# Fitting an antibody to a charged helical surface

How can a binder cover a surface where arginines lie beside small hydrophobic side chains? Charged groups give up water reluctantly and need polar partners, whereas nonpolar patches need a close fit. This was the problem posed by a bacterial HigA2-like helix-turn-helix domain-containing protein. Structures and outcomes alike were computed, with every effect judged from a predicted interface rather than measured.

Target: MSEEQFELVQGSGNVYRDFGDVDADVRQAKALLAAEIIKVLEKEDLSTRDAQVRTGINHSEFVQIRRANLGRFTIDRLISILGSLNQQVEITITTYPRPTDSSPMAS

Starting antibody Fv: VH: DVKLVESGGGLVKLGGSLKLSCAASGFTISEYAMSWVRQTPEKRLELVATITAIGGFTYHPDTMKGRFTISRDNAKNTLYLQMSSLKSEDTALYYCARPDKDDPDYMAYWGQGTTLTVSS VL: DVVMTQTPLSLPVSLGDPASISCRSSQSLVDSDGNTYLHWYLQKPGQSPKLLIYKASNRFSGVPDKFSGSGSGTDFTLKISRVEAEDQGVYFCSQDLDDPITFGGGTKLEIK

This is the structural model for those sequences.
């Protein structure tokens, strides 16, 4: 069936940063949270409709998460969905200045 | 410029195997959910497989019965479809497709396709 | 699977006339986020499909405003205000609200 599919983030660990995308951090955070939701569904062998029964959340949200359609979700919503799946989320934040390559507005 | 180029199609006997490739340029393949879609001789479109951007999770409709496996090589920026136990109904033009940047749910970009013909 | 039914299968149209293509889904495509997960594609002769309309009514980049999509729930319509030779091809609707993504059977539009 599905195997360990965690091959998507290479280079700096955030593919979106490798291209200088200003929204890269938000998209990466959503992607990581979505991956954790998918892991729970696979570990517990839950279909999207089983997840709906478990959580009261419409199965279509789980379908869109599996498809990586994350624009419709906020980070808050993704954390809330994990909570509904009985998961506790701990977030560690590290910041540092952006590199000085002088193209922030061009991107 | 987003560009998708499929290759590897050809004539294959019943029960045979073939691997299709989709070379991507103008974008990084690992950032997008990617799909294979086929078009039958009757012009019907059918999803064959999807691989997600995050986690690399794969999906195949039940009708493919585990005969088809989607994968990608991020270093080569290339999507693959491994097909086995081929049947006559697998004869089709196979496209790879990518969603739009802002909403990955729909297929905004398609390649030109590569033809698979399964003969008895 | 969500079944997508298009009518008509063949649509001969006089040059300059309007055209209308129907798509019906076996279940509602409207989701709790307010979006409708119905899309339209055009495949011109000898070409691959190209996205025309996404989420029922939004024209994709570069698509002329003579194309418009409408509908709600399970019934959807693509309209072409004035058909030209370049509009010939097969039009497909598609849903991606539920797995697997499914397509309508297509409507072949031809200038008669």
């Amino acid at each position: 069936m599905s195997e360990e599919q965690f091959e998507l983030v290479q280079g700096s660990g955030n593919v979106y940063r490798d291209f200088g995308d200003v929204d890269a951090d938000v998209r990466q955070a959503k992607a990581l949270l979505a991956a954790e939701i998918i892991k729970v569904l696979e570990k517990e062998d839950l279909s999207t409709r089983d997840a709906q029964v478990r959580t009261g959340i419409n199965h279509s949200e789980f379908v869109q998460i599996r498809r990586a359609n994350l624009g419709r979700f906020t980070i808050d919503r993704l954390i809330s969905i994990l909570g509904s799946l009985n998961q506790q989320v701990e977030i560690t934040i590290t910041t540092y200045p952006r590199p000085t390559d002088s193209s922030p507005m061009a991107s | 410029d987003v560009k998708l180029v499929e290759s590897g199609g050809g004539l294959v006997k019943l029960g045979g195997s073939l691997k299709l490739s989709c070379a991507a340029s103008g974008f990084t393949i690992s950032e997008y959910a990617m799909s294979w879609v086929r078009q039958t001789p009757e012009k019907r479109l059918e999803l064959v497989a999807t691989i997600t951007a995050i986690g690399g999770f794969t999906y195949h409709p039940d009708t493919m019965k585990g005969r088809f496996t989607i994968s990608r090589d991020n270093a080569k920026n290339t999507l693959y479809l491994q097909m086995s136990s081929l049947k006559s109904e697998d004869t089709a033009l196979y496209y790879c497709a990518r969603p739009d940047k802002d909403d990955p749910d729909y297929m905004a970009y398609w390649g030109q396709g590569t033809t698979l013909t399964v003969s008895s | 699977d969500v079944v997508m039914t298009q009518t008509p299968l063949s649509l001969p149209v006089s040059l300059g006339d309007p055209a209308s293509i129907s798509c019906r889904s076996s279940q509602s495509l409207v989701d709790s986020d307010g979006n409708t997960y119905l899309h339209w594609y055009l495949q011109k002769p000898g070409q691959s499909p190209k996205l025309l309309i996404y989420k029922a009514s939004n024209r994709f980049s570069g698509v002329p405003d003579k194309f418009s999509g409408s509908g709600s729930g399970t019934d959807f319509t693509l309209k072409i205000s004035r058909v030209e030779a370049e509009d010939q091809g097969v039009y497909f609707c598609s849903q991606d609200l539920d797995d697997p993504i499914t397509f309508g059977g297509g409507t072949k539009l031809e200038i008669k």

Numbering runs sequentially along each chain, not by an antibody scheme. Each mutant was compared with the parent sequence, the best design up to that point.

## 1. Heavy-chain Gly55Tyr

Gly55, in CDR-H2, had no steady contact with the target. No effect on affinity was expected from Gly55Tyr. The tyrosine met target Ala31, but the pose shifted and heavy-chain Ile54 lost that same partner, so gains and losses may have cancelled. The parent sequence stayed.

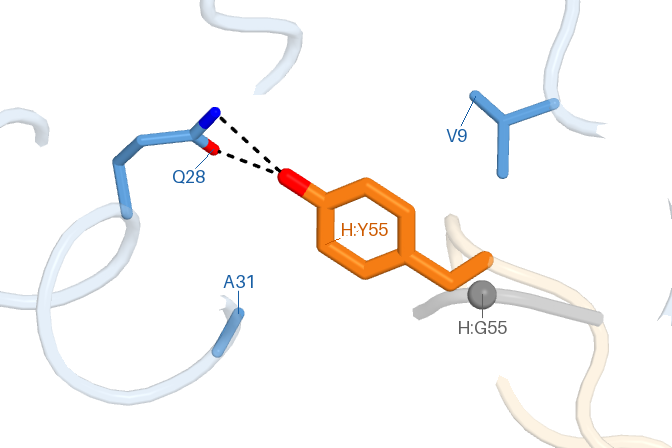
Heavy-chain Gly55Tyr near target Val9, Gln28 and Ala31, with the old binder overlaid on the new pose (old side chain gray, new orange, target blue). Here and below, any dashes link polar atoms that lie close in one sampled model; the description keeps to bonds found in a majority of the models.

## 2. Heavy-chain Ser30Ala + Ile54Thr

Ser30 (CDR-H1) grazed target Val15, while Ile54 (CDR-H2) lay against target Ala31, Ala34 and Ala68. The pair probably left the binder holding less tightly and was dropped. No reliable pose emerged. A smaller, polar threonine may suit those alanines poorly, although neither change was tested alone.

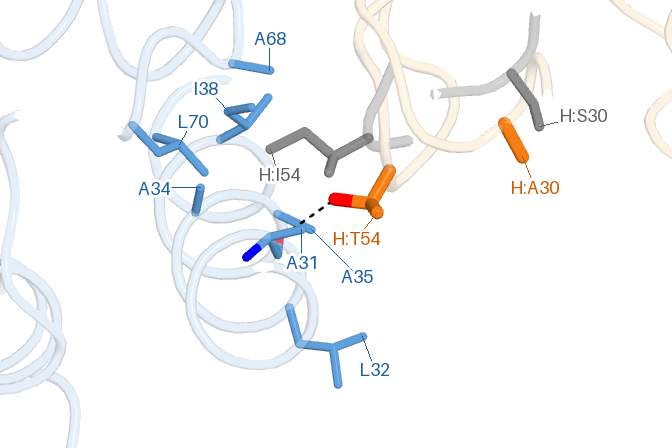
Heavy-chain Ser30Ala + Ile54Thr, with target Ala31, Ala34, Ile38 and Ala68.

## 3. Heavy-chain Ala53Val + Asp105Ser + light-chain Asp96Tyr + Pro100Ala

Heavy-chain Ala53 brushed target Ala68, and Asp105 hydrogen-bonded to target Asn69. Light-chain Asp96 bonded through its backbone to target Gln64 and Arg67, and Pro100 grazed that arginine. Introduced together, the changes were a predicted setback and were discarded. The mutant could not be placed confidently, leaving the cause unresolved.

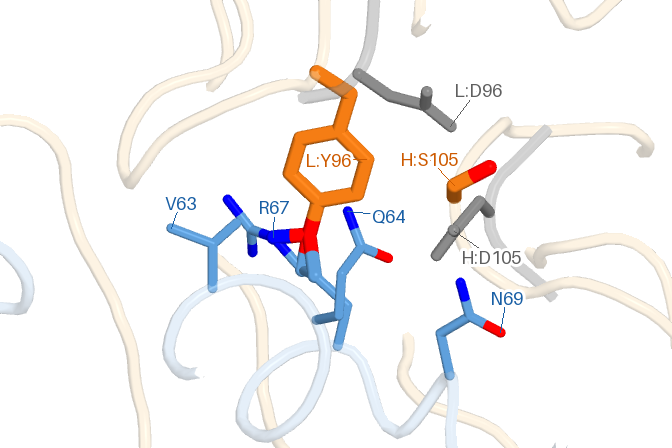
Light-chain Asp96Tyr and heavy-chain Asp105Ser, with target Gln64, Arg67 and Asn69.

## 4. Light-chain Asp96Ala

Asp96, in CDR-L3, used its backbone to bond to target Gln64 and Arg67. Predicted binding improved under Asp96Ala, which entered the parent sequence. Alanine kept the bond to Arg67, and heavy-chain Thr52 gained contact with that arginine. Removing a carboxylate that formed no salt bridge may have lowered the cost of shedding water.

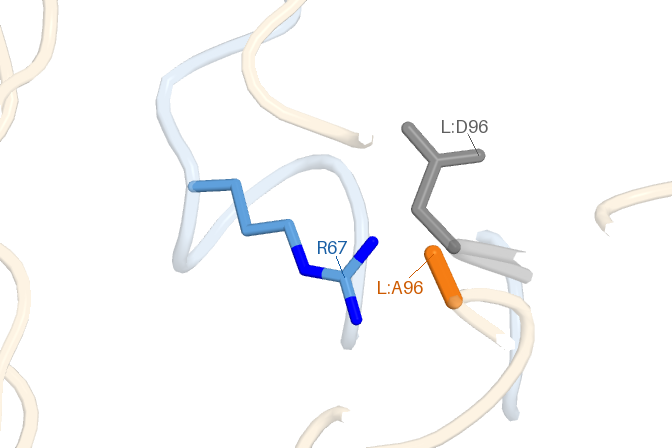
Light-chain Asp96Ala beside target Arg67.

## 5. Heavy-chain Ala33Gly + Asp105Asn

Ala33 (CDR-H1) had no steady target contact, and Asp105 (CDR-H3) by now formed a salt bridge with target Arg67. Our model suggested that the pair enhanced recognition, and both were kept. Gly33 stayed out of contact, while Asn105 hydrogen-bonded to target Gln64 and Arg67. An amide, both donor and acceptor, plausibly suited these partners, but its contribution was not isolated.

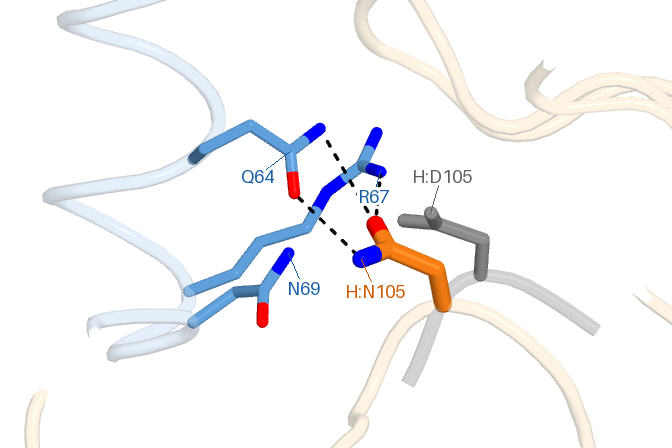
Heavy-chain Asp105Asn among target Gln64, Arg67 and Asn69.

## 6. Heavy-chain Pro104Thr

Pro104, in CDR-H3, rested against target Arg67 and Asn69. The computed effect on affinity was detrimental, so proline stayed. Threonine traded that packing for a hydrogen bond to the backbone of Arg67, perhaps also sacrificing loop rigidity.

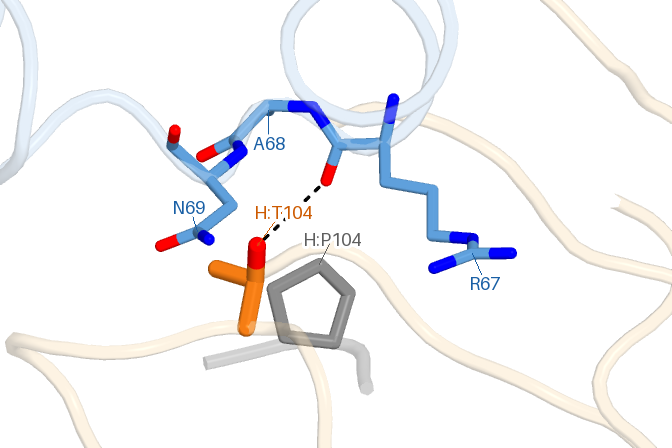
Heavy-chain Pro104Thr beside target Arg67, Ala68 and Asn69.

## 7. Heavy-chain Glu31Tyr + Asp102Met + Asp103Ser + light-chain Asp33Trp

Heavy-chain Glu31 touched target Phe19, Asp102 paired with target Arg27, and Asp103 skimmed target Asn69. Light-chain Asp33 formed a salt bridge with target Arg72. The combination probably left the binder holding far less tightly and was rejected. No dependable pose remained. Removing four acids, two of them paired with arginines, was a plausible cause.

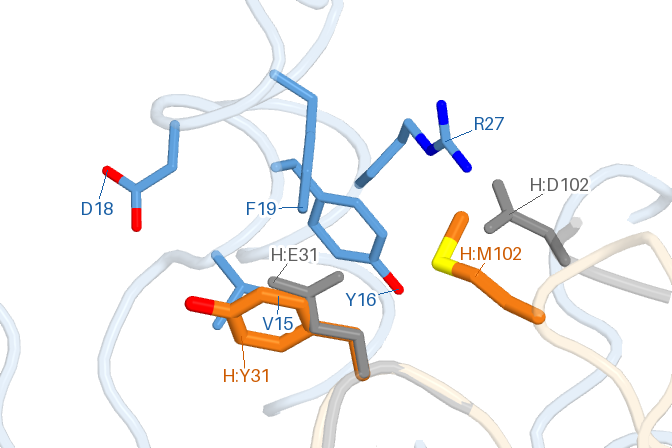
Heavy-chain Asp102Met and Glu31Tyr overlaid on the earlier pose, near target Phe19 and Arg27.

## 8. Light-chain Asp99Asn

Asp99, in CDR-L3, formed salt bridges with target Arg66 and Arg67. Introduced into this binder, Asp99Asn was a large predicted setback and was not kept. The model found no convincing pose. Asparagine preserves the shape but lacks the charge, suggesting that charge mattered here.

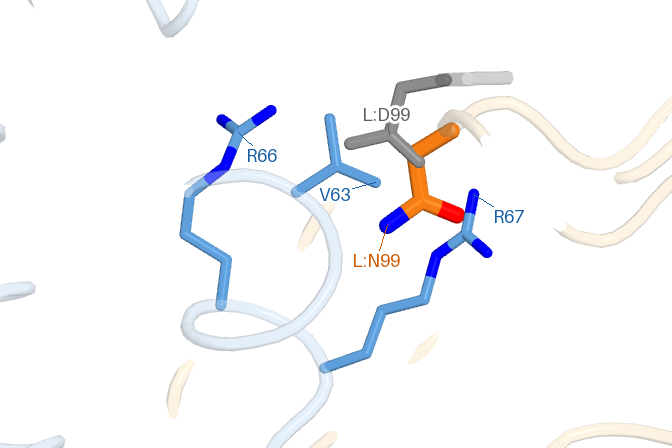
Light-chain Asp99Asn overlaid on the earlier pose, with target Val63, Arg66 and Arg67.

## 9. Heavy-chain Asn105Phe

Asn105 hydrogen-bonded to target Gln64 and Arg67. Modelled binding under Asn105Phe was severely impaired, and asparagine remained. The ring leaned on Arg67 but could make neither bond, and heavy-chain Pro104 lost its contact with that arginine. The position apparently needed a compact polar group.

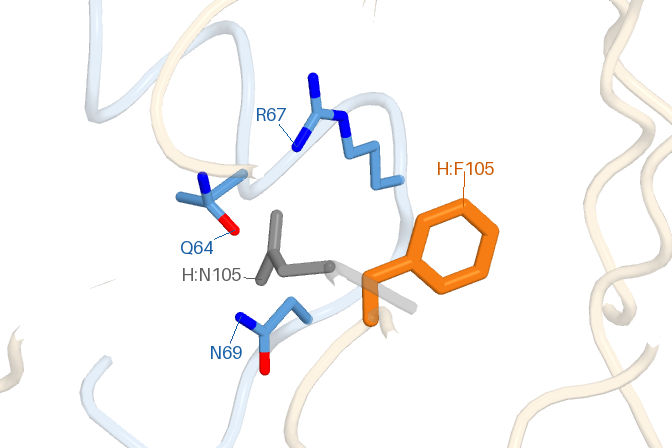
Heavy-chain Asn105Phe among target Gln64, Arg67 and Asn69.

## 10. Heavy-chain Phe57Asn

Phe57, in CDR-H2, covered target Ala35 and Ile38. Our model suggested that Phe57Asn hardly affected recognition, and the parent sequence stood. Asparagine still reached Ile38, and light-chain Asp99 gained contact with target Val63, so the ring seemed dispensable.

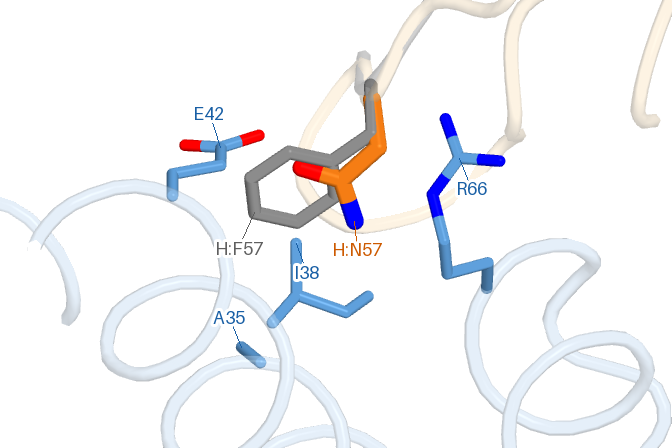
Heavy-chain Phe57Asn near target Ala35, Ile38 and Glu42.

## 11. Light-chain Asp98Asn

Asp98, in CDR-L3, made a salt bridge with target Arg49 and a backbone hydrogen bond to target Arg67. The predicted effect on affinity was harmful, so aspartate stayed. Asparagine kept the backbone bond and added a hydrogen bond to target His59, which apparently could not replace the lost ion pair.

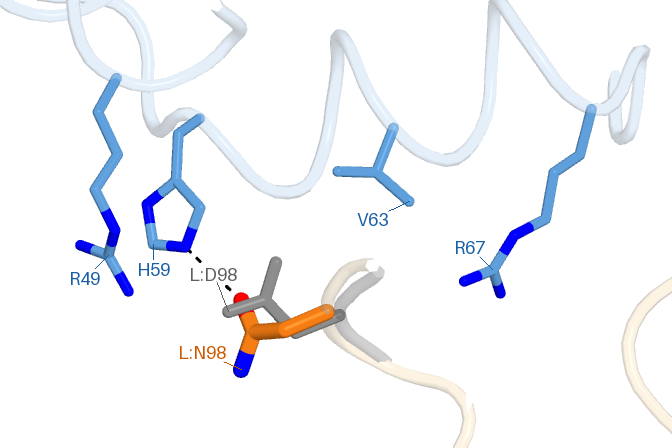
Light-chain Asp98Asn with target Arg49, His59 and Arg67.

## 12. Light-chain Asp98Phe

The same aspartate, partner to target Arg49, now gave way to an aromatic ring. Asp98Phe probably loosened binding and was set aside. Phenylalanine settled against target His59 and Ser60 and kept the backbone bond, but the salt bridge vanished. Both replacements thus pointed to the value of the charge.

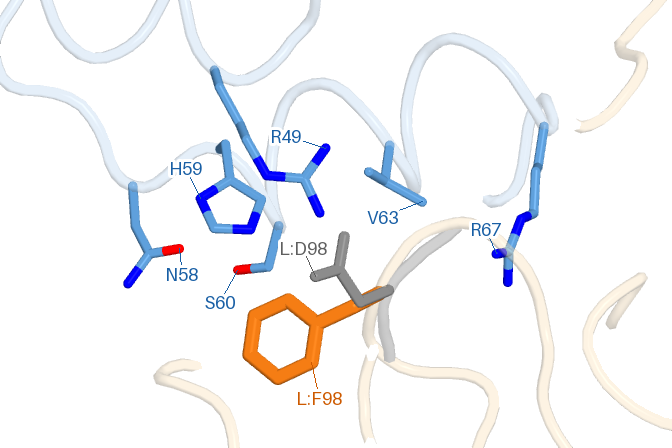
Light-chain Asp98Phe with target Arg49, His59 and Ser60.

## 13. Light-chain Leu97Ile

Leu97, in CDR-L3, sat against target Ser60. Introduced into this binder, Leu97Ile was a predicted improvement and joined the parent sequence. Isoleucine only grazed target Ser60 and Val63, so the contacts did not explain the gain.

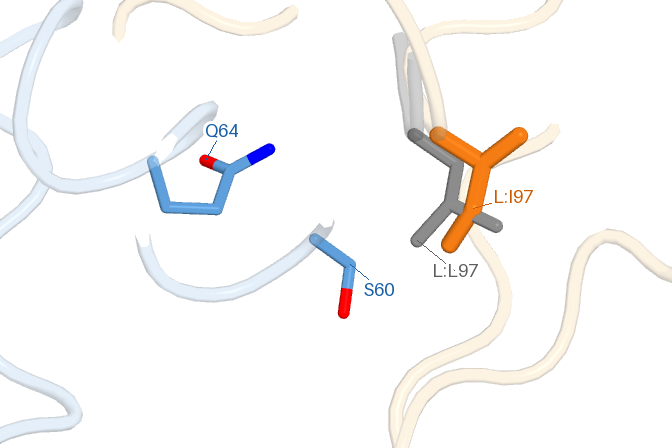
Light-chain Leu97Ile near target Ser60 and Gln64.

## 14. Heavy-chain Thr58Gly + light-chain Asn35Glu + Tyr37Leu + Ile97Leu

Heavy-chain Thr58 and light-chain Asn35 had no steady target contacts. Light-chain Tyr37 touched target Gln64 and hydrogen-bonded to target Arg72, while Ile97 brushed target Ser60 and Val63. Computed binding improved, and all four changes were adopted, restoring Leu97.

None of the new residues more than grazed the target. However, the pose shifted, and heavy-chain Ile54 gained target Ala35, Ile38 and Ala68 while its neighbors lost some contacts. Better seating may explain the gain, which could not be assigned to any one change.

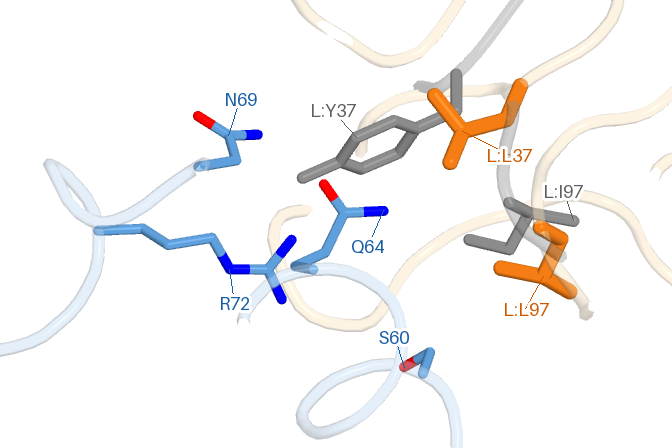
Light-chain Tyr37Leu and Ile97Leu with target Ser60, Gln64 and Arg72.

## 15. Heavy-chain Ile54Trp

Ile54 now nestled among target Ala31, Ala35, Ile38 and Ala68. Our model suggested that Ile54Trp hindered recognition, so isoleucine stayed. Tryptophan retained only Ala35 and reached out to target Glu4, probably because it fitted the patch poorly.

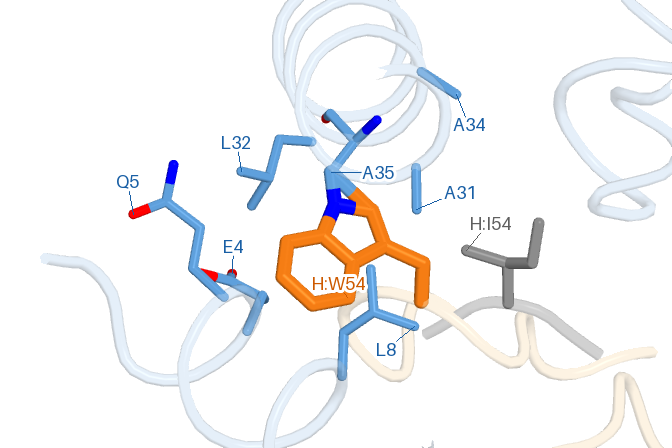
Heavy-chain Ile54Trp with target Glu4, Ala31 and Ala35.

## 16. Heavy-chain Thr52Glu + light-chain Ser32Tyr

Heavy-chain Thr52 skimmed target Ile38 and Arg66, and light-chain Ser32 hydrogen-bonded to target Arg72. Essentially no effect on affinity was expected, and neither change was kept. Glu52 touched Arg66 without a salt bridge. Tyr32 spread across target residues including Ser60, Glu61 and Phe73, but lost the bond to Arg72. Broader contact brought no evident net benefit.

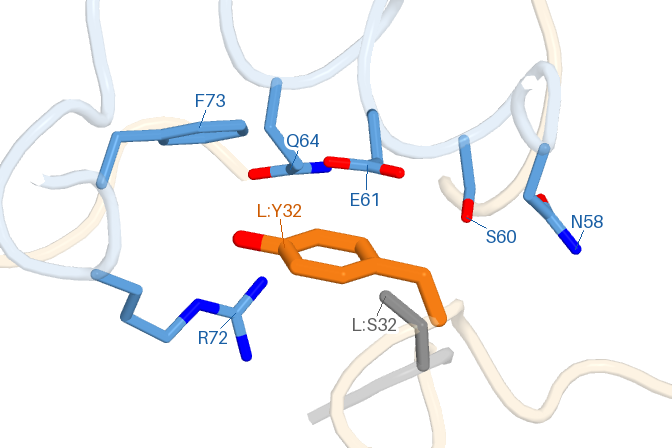
Light-chain Ser32Tyr with target Ser60, Glu61, Arg72 and Phe73.

## 17. Light-chain Asp99Thr

Asp99 touched target Val63 and still bridged target Arg66 and Arg67. Asp99Thr probably left the binder holding much less tightly and was rejected. As with asparagine, no trustworthy pose emerged, again implicating the missing charge.

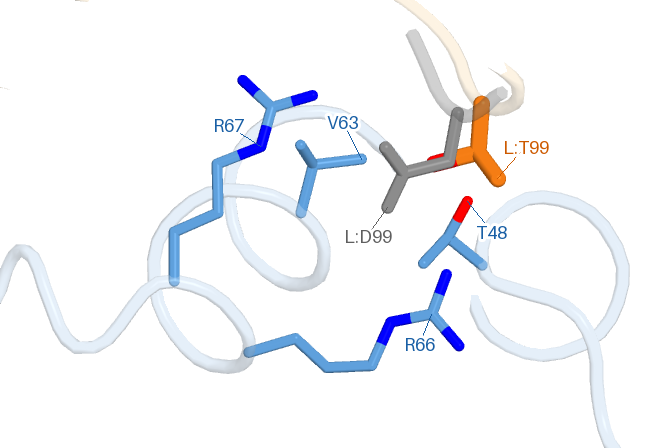
Light-chain Asp99Thr overlaid on the earlier pose, with target Val63, Arg66 and Arg67.

## The resulting design

Mutant 14 was the best overall, with a confidently modelled interface and predicted binding far better than at the start. It carried heavy-chain Ala33Gly + Thr58Gly + Asp105Asn and light-chain Asn35Glu + Tyr37Leu + Asp96Ala.

Final sequence: VH: DVKLVESGGGLVKLGGSLKLSCAASGFTISEYGMSWVRQTPEKRLELVATITAIGGFGYHPDTMKGRFTISRDNAKNTLYLQMSSLKSEDTALYYCARPDKDDPNYMAYWGQGTTLTVSS VL: DVVMTQTPLSLPVSLGDPASISCRSSQSLVDSDGETLLHWYLQKPGQSPKLLIYKASNRFSGVPDKFSGSGSGTDFTLKISRVEAEDQGVYFCSQALDDPITFGGGTKLEIK

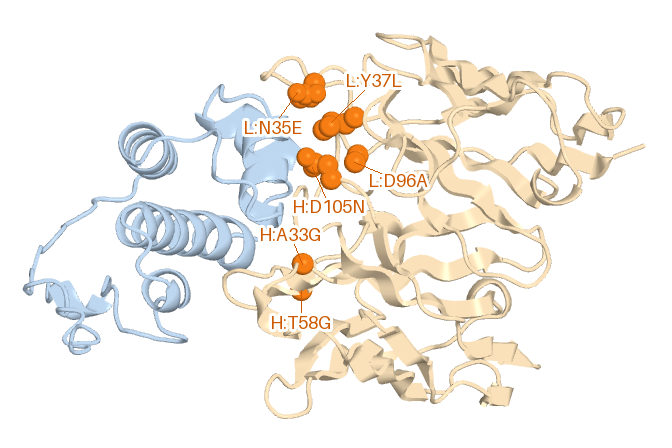
The final complex, with the target pale blue, the binder pale orange and side chains differing from the start as orange spheres.

## What this target wants

The predictions favored acids placed directly against the target's arginines: above all light-chain Asp99 against Arg66 and Arg67, then light-chain Asp98 against Arg49. Light-chain Asp31 and Asp33 paired with target Arg72, though neither was tested alone. At light-chain position 96, which bonded through its backbone, alanine was preferred to aspartate.

On the heavy chain, the predictions favored a medium-sized aliphatic side chain at 54 for the target's alanine-rich patch, proline at 104, and a small polar amide at 105 for target Gln64 and Arg67. Position 57 was more tolerant. They argued against neutralizing light-chain Asp98 or Asp99, and against putting bulky aromatics at heavy-chain 54 or 105.